# Substitutions in a minibinder against archease

The target is archease from Chloroflexota.

Target sequence: MIDAMGRGFEEVSHTADVALRIWGRDLAELFINAARGLAWLMADPDTVQPTVAVPLELTAYDAETLLVSWLGELLYRNERDGTLFTTFEIEEITPTHLRGVAKGGPAQEIRQPIKAVTFSDLAIRRAERGLEVTVVFDV

Starting binder sequence: EEEFRRREEEERRRRVFFRLLYRLADYREELERLKAQEKEYKRAAERSDEGLERYERIKIRIKRYQANLAQLQRFVLREFIEFIEFLRRR

Computed backbone of the complex, before any changes:
């Protein structure tokens, strides 16, 4: 599988869990692409009609913690009510704060349930494609 | 029917709550382990550059776990409150 340069994520090999390599030109794009990647892992985002919009505001110790909190919010809401978030607008982001809107709806089929977002060797770094991070999900 | 759907929703809410509760317990256990290691690494930090690096790194890891623990506690509390409200509705 060849990842599209414009979508900003790709699945990478992991022995027991699932991992995504994610990139973006800046922190906002990185976070949006991470959230899009999470949705892609769980289902086909193209089958989701966005029927809800959820405003989110998060504060965290550092950018890595903020990222885990961001993805954790989306996963939690999927677990509780089945909403798969597929479209995202970030209004404000710093390494310790995020304000934005997540939009989504019911998914037709969950192909990969995700139990949790992990801190396994989580580090946001600068690379050729801007900011890059690998996130490991517990399945 | 309505009774079947209510039982299914009750079971789903119970599953979500206990998954979150077990996750919270795992986080708390790991945080306590990290705090014990921090004390040990603090002593080693005075003896070598390698010790100082380990100490600084574990301090960051503890802060990250504390932040995510707080988020998880909010999820658990929210699910508990909403489950109680669900059971009280007729």
């Amino acid at each position: 599988m060849i990842d599209a340069m414009g979508r900003g994520f790709e699945e990478v090999s992991h022995t027991a869990d699932v991992a995504l390599r994610i990139w973006g030109r800046d922190l906002a794009e990185l976070f949006i692409n991470a959230a899009r990647g999470l949705a892609w892992l769980m289902a086909d985002p193209d089958t989701v009609q966005p029927t809800v919009a959820v405003p989110l505001e998060l504060t965290a110790y550092d950018a890595e913690t903020l990222l885990v909190s961001w993805l954790g919010e989306l996963l939690y809401r999927n677990e509780r009510d089945g909403t798969l978030f597929t479209t995202f607008e970030i209004e404000e982001i710093t390494p310790t704060h995020l304000r934005g809107v997540a939009k989504g709806g019911p998914a037709q089929e969950i192909r990969q349930p995700i139990k949790a977002v992990t801190f396994s060797d989580l580090a946001i770094r600068r690379a050729e494609r801007g900011l890059e991070v690998t996130v490991v999900f517990d399945v | 029917e309505e009774e079947f759907r209510r039982r299914e929703e009750e079971e789903r809410r119970r599953r979500v709550f206990f998954r979150l509760l077990y996750r919270l317990a795992d986080y708390r256990e790991e945080l306590e382990r990290l705090k014990a290691q921090e004390k040990e690494y603090k002593r080693a930090a005075e003896r070598s550059d390698e010790g100082l690096e380990r100490y600084e790194r574990i301090k960051i890891r503890i802060k990250r776990y504390q932040a995510n623990l707080a988020q998880l506690q909010r999820f658990v509390l929210r699910e508990f409150i909403e489950f109680i409200e669900f059971l009280r509705r007729r």

All structures and binding changes described here are computational predictions, not measurements.

## Trial 1: I60→Y, A67→Q and F75→Q

These substitutions are predicted to destabilize the complex relative to the template, the best design so far, which here is the starting binder. All lie in helix 2. Y60 gains a hydrogen bond to target D62, and Q67 bonds to the backbone of target T59 and Y61. Q75 bonds to target E73 and still meets Y76, but loses the phenylalanine's packing against G72 and E73. The new polar contacts may not repay the loss of that ring.

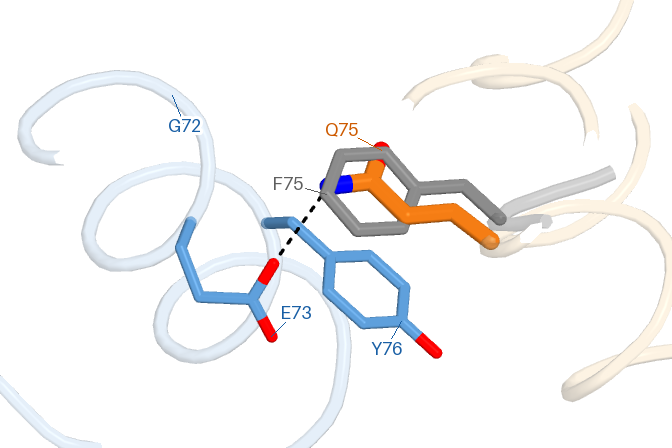
Binder F75→Q beside target G72, E73 and Y76, with the old side chain gray, the new one orange and target residues blue. In every panel, a dashed line is a polar contact in that particular model; the text follows the consensus of the predictions, so the two can differ.

## Trial 2: Y27→F, I60→L and A67→R

The calculation strongly disfavors this combination and finds no reliable binding geometry. In the template, Y27 of helix 1 only grazes target V117, while I60 and A67 brush the region around target Y61, D62 and T65. Such light contacts do not explain the result, though arginine may be too bulky for alanine's place.

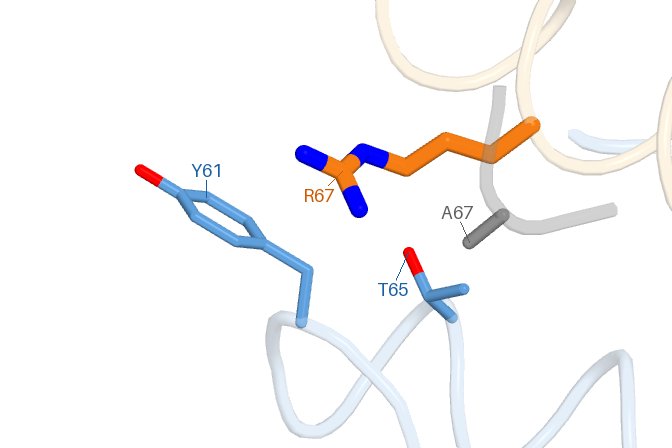
Binder A67→R with target Y61 and T65.

## Trial 3: R12→H, Y27→Q and E79→A

Predicted stability is essentially unchanged, so the template stays. H12 preserves the arginine's hydrogen bond to the backbone of target R80, and Q27 gives up only a marginal contact. A79 loses a hydrogen bond to target Y76 and a salt bridge with R80. Those interactions may be dispensable, or offset by a new bridge between binder R78 and target E73.

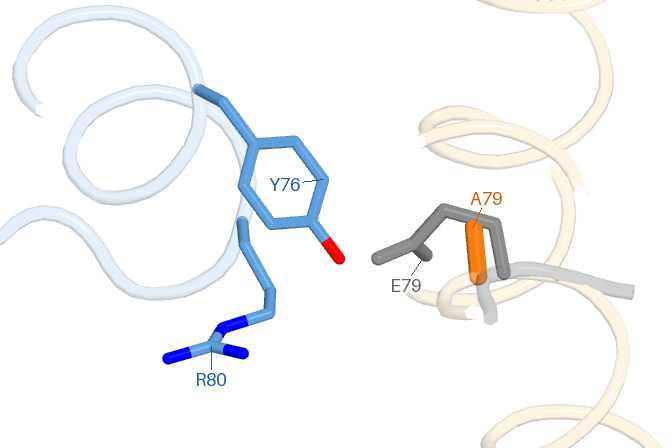
Binder E79→A with target Y76 and R80.

## Trial 4: R12→V, A67→G and E79→P

This set is computed to be highly unfavorable, with no dependable docking arrangement. Valine cannot supply the side-chain hydrogen bond from position 12 to target R80. Glycine makes a helix more flexible, and proline interrupts its backbone hydrogen bonds. Since alanine was tolerated at binder position 79, disruption of helix 2 is a likelier cause than loss of the glutamate.

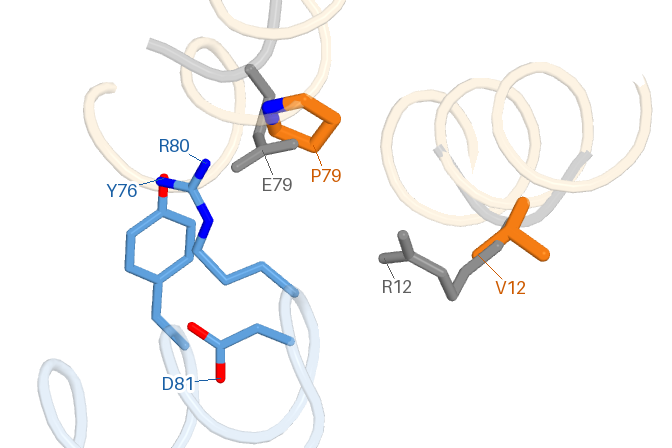
Binder E79→P and R12→V, overlaid on the template's pose, with target Y76, R80 and D81.

## Trial 5: L20→K, R23→L and F75→E

A large destabilization is predicted, and the binder's placement becomes uncertain. Template L20 and F75 both rest against target Y76, so charged replacements probably deprive that ring of nonpolar partners. E75 would also approach the like-charged target E73. L23 cannot reproduce the arginine's salt bridge with target E79 or its hydrogen bond to the K115 backbone.

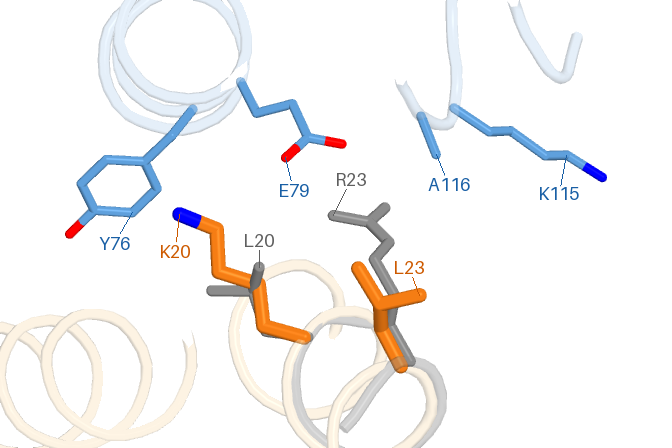
Binder R23→L and L20→K, overlaid on the template's pose, with target Y76, E79, K115 and A116.

## Trial 6: R64→K, Q71→H and F75→H

These helix 2 substitutions are strongly disfavored by the calculation, which yields no trustworthy pose. Template R64 lies against target F119 and bridges to D62 and E64. Lysine keeps the charge but lacks the broad guanidinium group suited to that arrangement. The histidines simultaneously alter contacts along target S69 to Y76, so no single cause can be assigned.

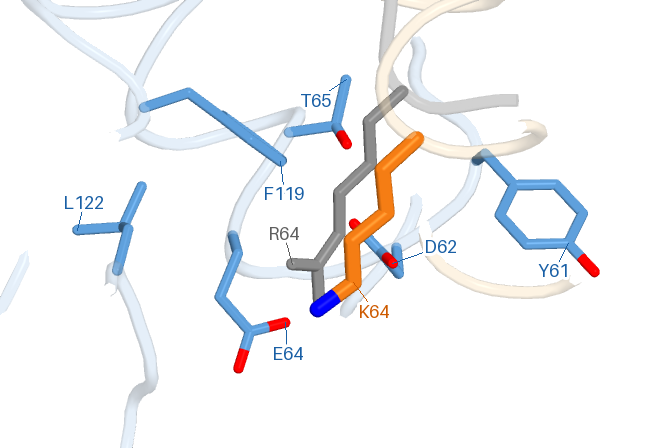
Binder R64→K with target D62, E64, T65 and F119.

## Trial 7: R12→D, R23→H and K63→Y

The variant is computed to be unfavorable. D12 loses the hydrogen bond to the backbone of target R80. H23 exchanges the arginine's polar contacts with target E79 and K115 for packing against A116, while Y63 meets target Y61 as lysine did. The lost polar interactions in helix 1 may outweigh the added packing.

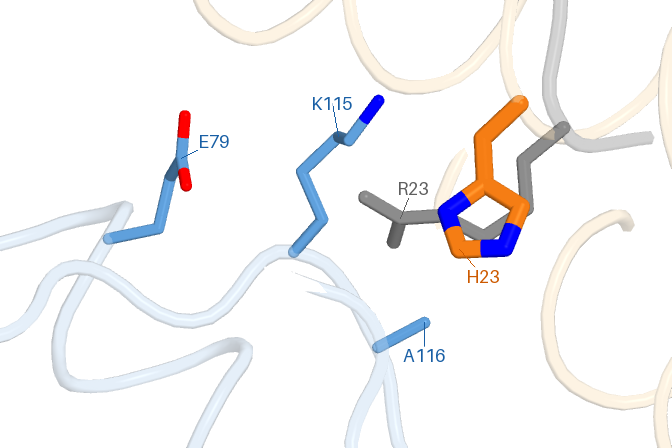
Binder R23→H with target E79, K115 and A116.

## Trial 8: R23→K, I60→Y and R78→P

The complex is predicted to be greatly destabilized, and its geometry is unresolved. K23 retains the charge facing target E79, and position 60 is peripheral in the template. Proline is the likeliest culprit: it removes an arginine that lies against target Y76 and may distort helix 2 there.

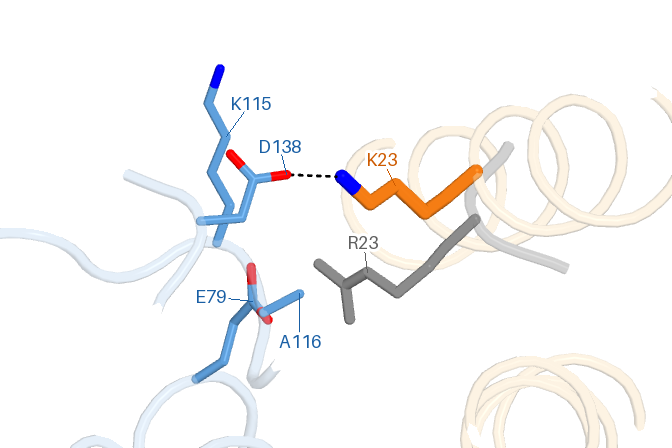
Binder R23→K with target E79, K115, A116 and D138.

## Trial 9: V16→L, R19→S and N68→Q

Together these substitutions are predicted to stabilize the complex, and all three enter the template. In helix 1, L16 reaches across target E79 and R80, where valine only skimmed E79. S19 replaces an arginine with no lasting target contact and lightly meets the same glutamate.

In helix 2, Q68 keeps the contact with target F119, adds packing against V68 and hydrogen-bonds to the V117 backbone. Leucine and glutamine are each one carbon longer than the residues they replace, so better reach is a plausible explanation, although neither is tested alone.

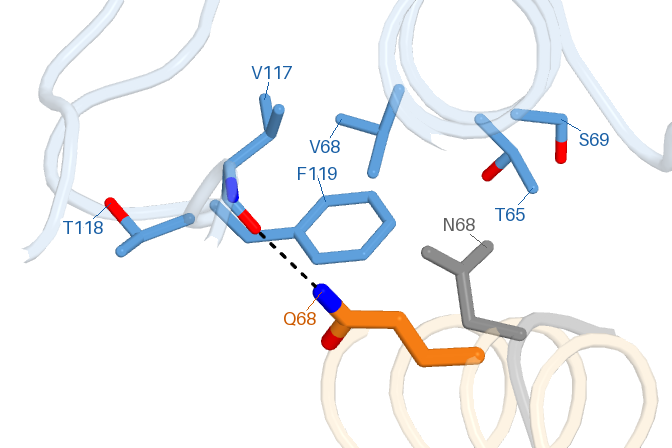
Binder N68→Q with target V68, V117 and F119.

## Trial 10: L20→M and Q68→E

Against the new template, this pair is computed to be very unfavorable and cannot be placed reliably. Glutamate resembles glutamine in shape, but cannot donate a hydrogen bond to the target V117 backbone and would bring charge beside nonpolar V68 and F119. Flexible methionine may also fit target Y76 less well than leucine.

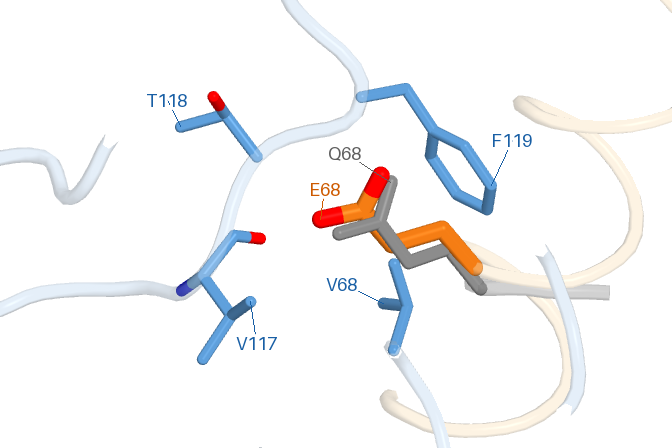
Binder Q68→E with target V68, V117 and F119.

## Trial 11: L16→H and E79→D

The calculation is roughly neutral toward this pair, and the template is retained. H16 maintains contact with target E79 and R80 and also reaches Y76. The shorter D79 still hydrogen-bonds to target Y76 but no longer lies against Y76 and R80. Packing gained at one position may balance packing lost at the other.

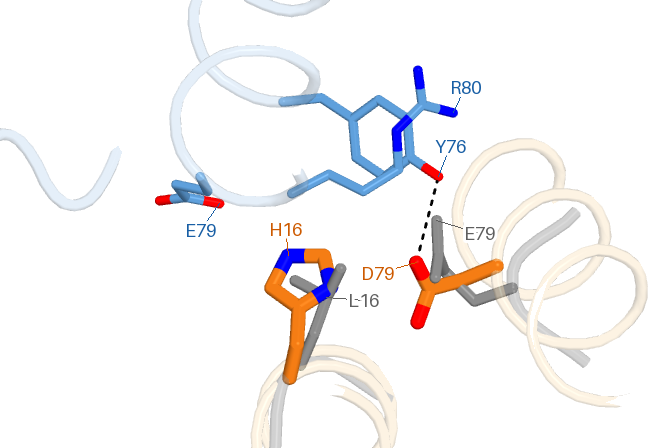
Binder L16→H and E79→D with target Y76, E79 and R80.

## Trial 12: L16→Y, R23→L and E79→D

Here the predicted destabilization is severe, with no well-defined complex. D79 was tolerated in the preceding trial, which directs suspicion to helix 1. Tyrosine may be too large beside target E79 and R80, and L23 again removes the arginine's polar contacts. Their effects cannot be separated.

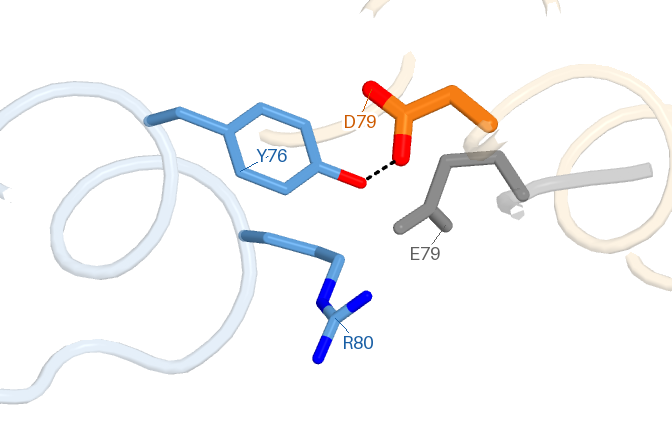
Binder E79→D with target Y76 and R80.

## Trial 13: Y27→Q, Q71→L and R78→D

The calculation disfavors these substitutions. L71 still touches target S69 but cannot hydrogen-bond to its backbone. D78 stays against target Y76 and removes a positive charge near R77 and R80, which should help, while Q27 makes no lasting contact. Binder R64 also loses its bridges to target D62 and E64. The missing bond at position 71 may contribute to the penalty.

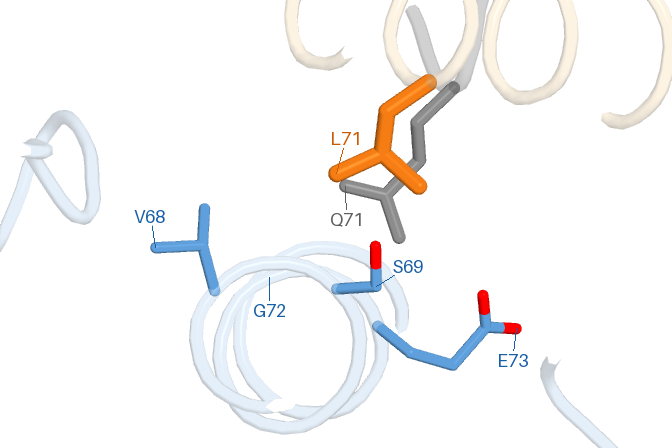
Binder Q71→L with target V68, S69, G72 and E73.

## Trial 14: L20→F, F75→M and R78→Y

This combination is predicted to destabilize the complex greatly, leaving its arrangement in doubt. All three template residues contact target Y76. Adding two rings while removing another reshapes that pocket, suggesting that nonpolar surface is insufficient without a matching shape.

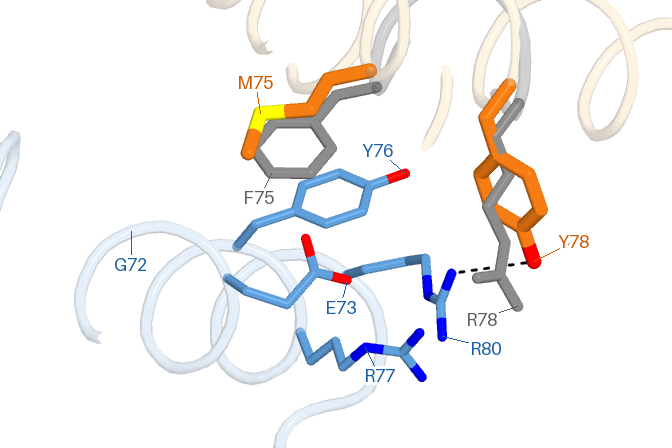
Binder R78→Y and F75→M with target G72, E73, Y76, R77 and R80.

## Trial 15: R12→K and Q71→R

A strongly unfavorable change is computed for this pair. K12 loses the hydrogen bond to the target R80 backbone. R71 spreads over target S69 and G72 but loses the bond to the S69 backbone. Binder F75 also leaves target G72, and R78 leaves Y76, so the longer side chain may be displacing its neighbors.

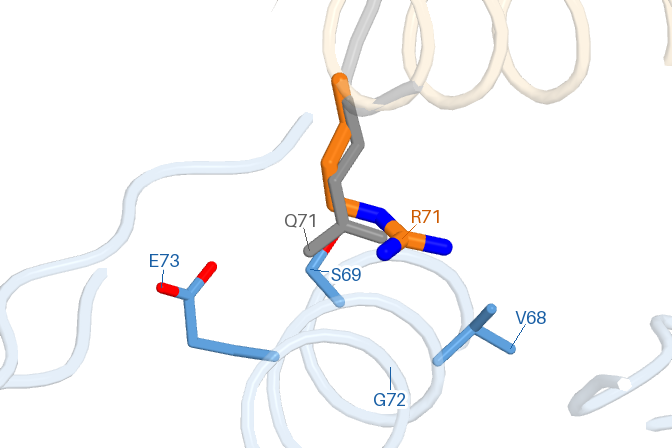
Binder Q71→R with target V68, S69, G72 and E73.

## Trial 16: L20→F, K63→P and Q71→H

The calculation heavily disfavors this variant. F20 contacts target Y76 and E79, and H71 extends from target S69 to Y76, bonding to E73. However, the S69 backbone bond disappears, and binder F75 loses contact with target G72. P63 still meets target Y61 but may strain helix 2. Broader contact need not mean a better fit.

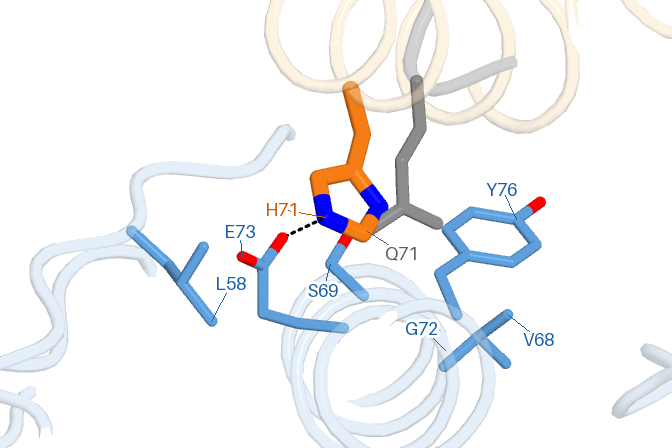
Binder Q71→H with target S69, G72, E73 and Y76.

## Trial 17: Y65→Q and F75→H

This pair is computed to be favorable and is carried into the template. Neither residue at position 65 holds a steady target contact. H75 gives up target G72 but keeps a ring against E73 and Y76 while adding a hydrogen bond to E73. It thus combines features that phenylalanine and glutamine offered separately, which may explain the gain despite the loss of binder R64's salt bridges. H75 also appeared in trial 6, where the accompanying substitutions may have masked its value.

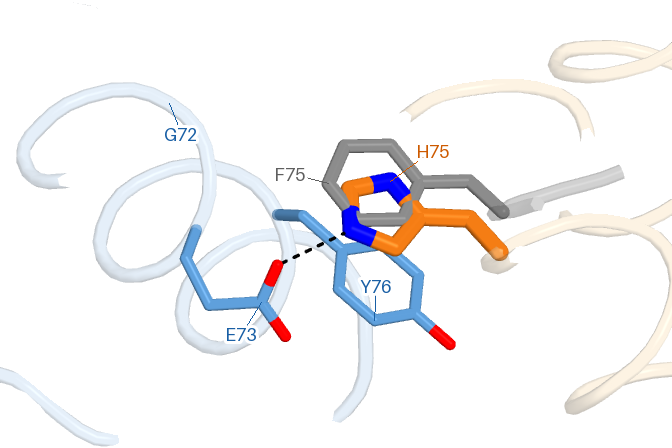
Binder F75→H with target G72, E73 and Y76.

## Trial 18: R23→I, Y27→F and L72→S

The calculation favors these substitutions, and the template adopts all three. I23 surrenders the salt bridge with target E79 and only brushes K115. F27 settles against target A116, where tyrosine had no steady contact, while S72, like the leucine before it, makes no lasting contact.

Binder D26 gains a bridge to target K115, and R64 recovers its bridge to D62. Helix 1 may now sit better against the target's strand. Because F27 and replacements of R23 also occur in disfavored variants, the benefit probably depends on context.

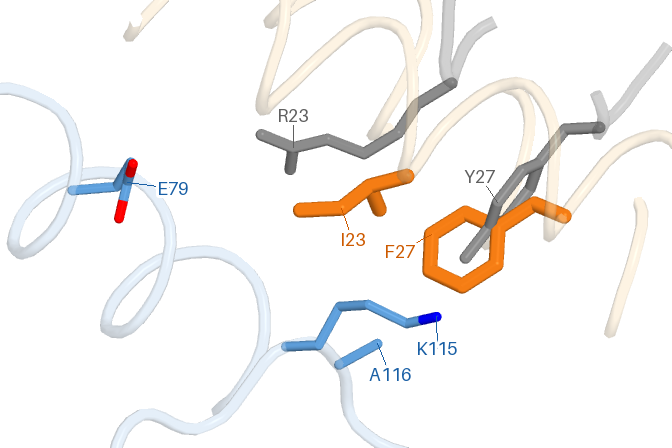
Binder R23→I and Y27→F with target E79, K115 and A116.

## Trial 19: D26→E, R61→F and R64→W

These substitutions are predicted to destabilize the complex substantially. E26 loses the bridge to target K115 but remains near the like-charged D138, and F61 loses contact with target F119. W64 still lies against target E64 and F119 and hydrogen-bonds to D62 and T65, but forms no salt bridges. Poorer charge pairing at both sites is a plausible cause.

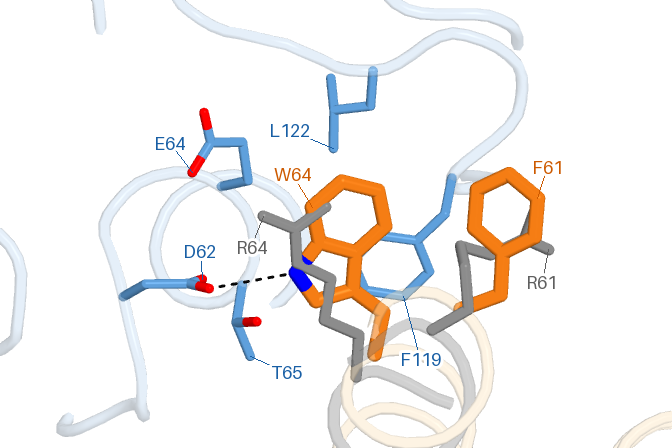
Binder R64→W and R61→F with target D62, E64, T65 and F119.

## The final design

The best design is the template from trial 18. It has a confidently modelled interface and is predicted to be far more favorable than the start. It carries V16→L, R19→S, R23→I, Y27→F, Y65→Q, N68→Q, L72→S and F75→H.

Final binder sequence: EEEFRRREEEERRRRLFFSLLYILADFREELERLKAQEKEYKRAAERSDEGLERYERIKIRIKRQQAQLAQSQRHVLREFIEFIEFLRRR

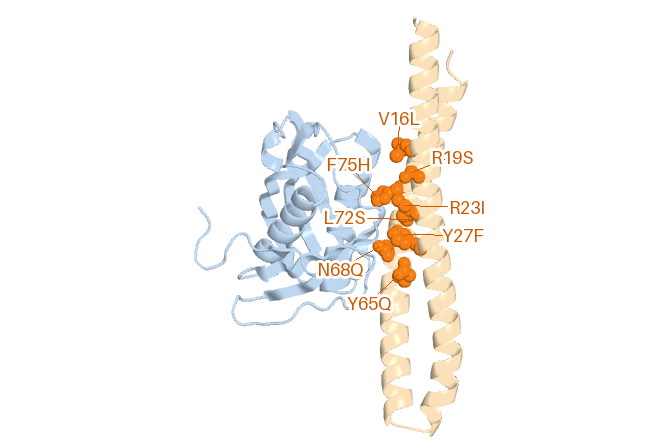
The final complex, with the target pale blue, the binder pale orange and the substituted side chains as orange spheres.

## What the predictions favor against this target

Along the target helix bearing S69, E73 and Y76, the predictions favor binder L20 against the tyrosine, a hydrogen-bonding ring such as H75, and Q71 bonded to the S69 backbone. Near target E79 and R80, they favor a medium-sized leucine or histidine at position 16 and arginine or histidine at position 12 to bond to the backbone. Binder position 79 is more permissive, tolerating alanine or aspartate in suitable combinations.

Around target F119, the preferred binder has Q68 reaching the V117 backbone, R61 against the ring, and R64 facing the acidic D62 and E64. At the target's K115 and A116, it offers acidic D26 and nonpolar F27.

The calculations argue against proline in helix 2, acidic residues at binder positions 68 and 75, and replacement of L20, R64 or Q71. Every trial changes several residues, so these preferences are inferences from combinations.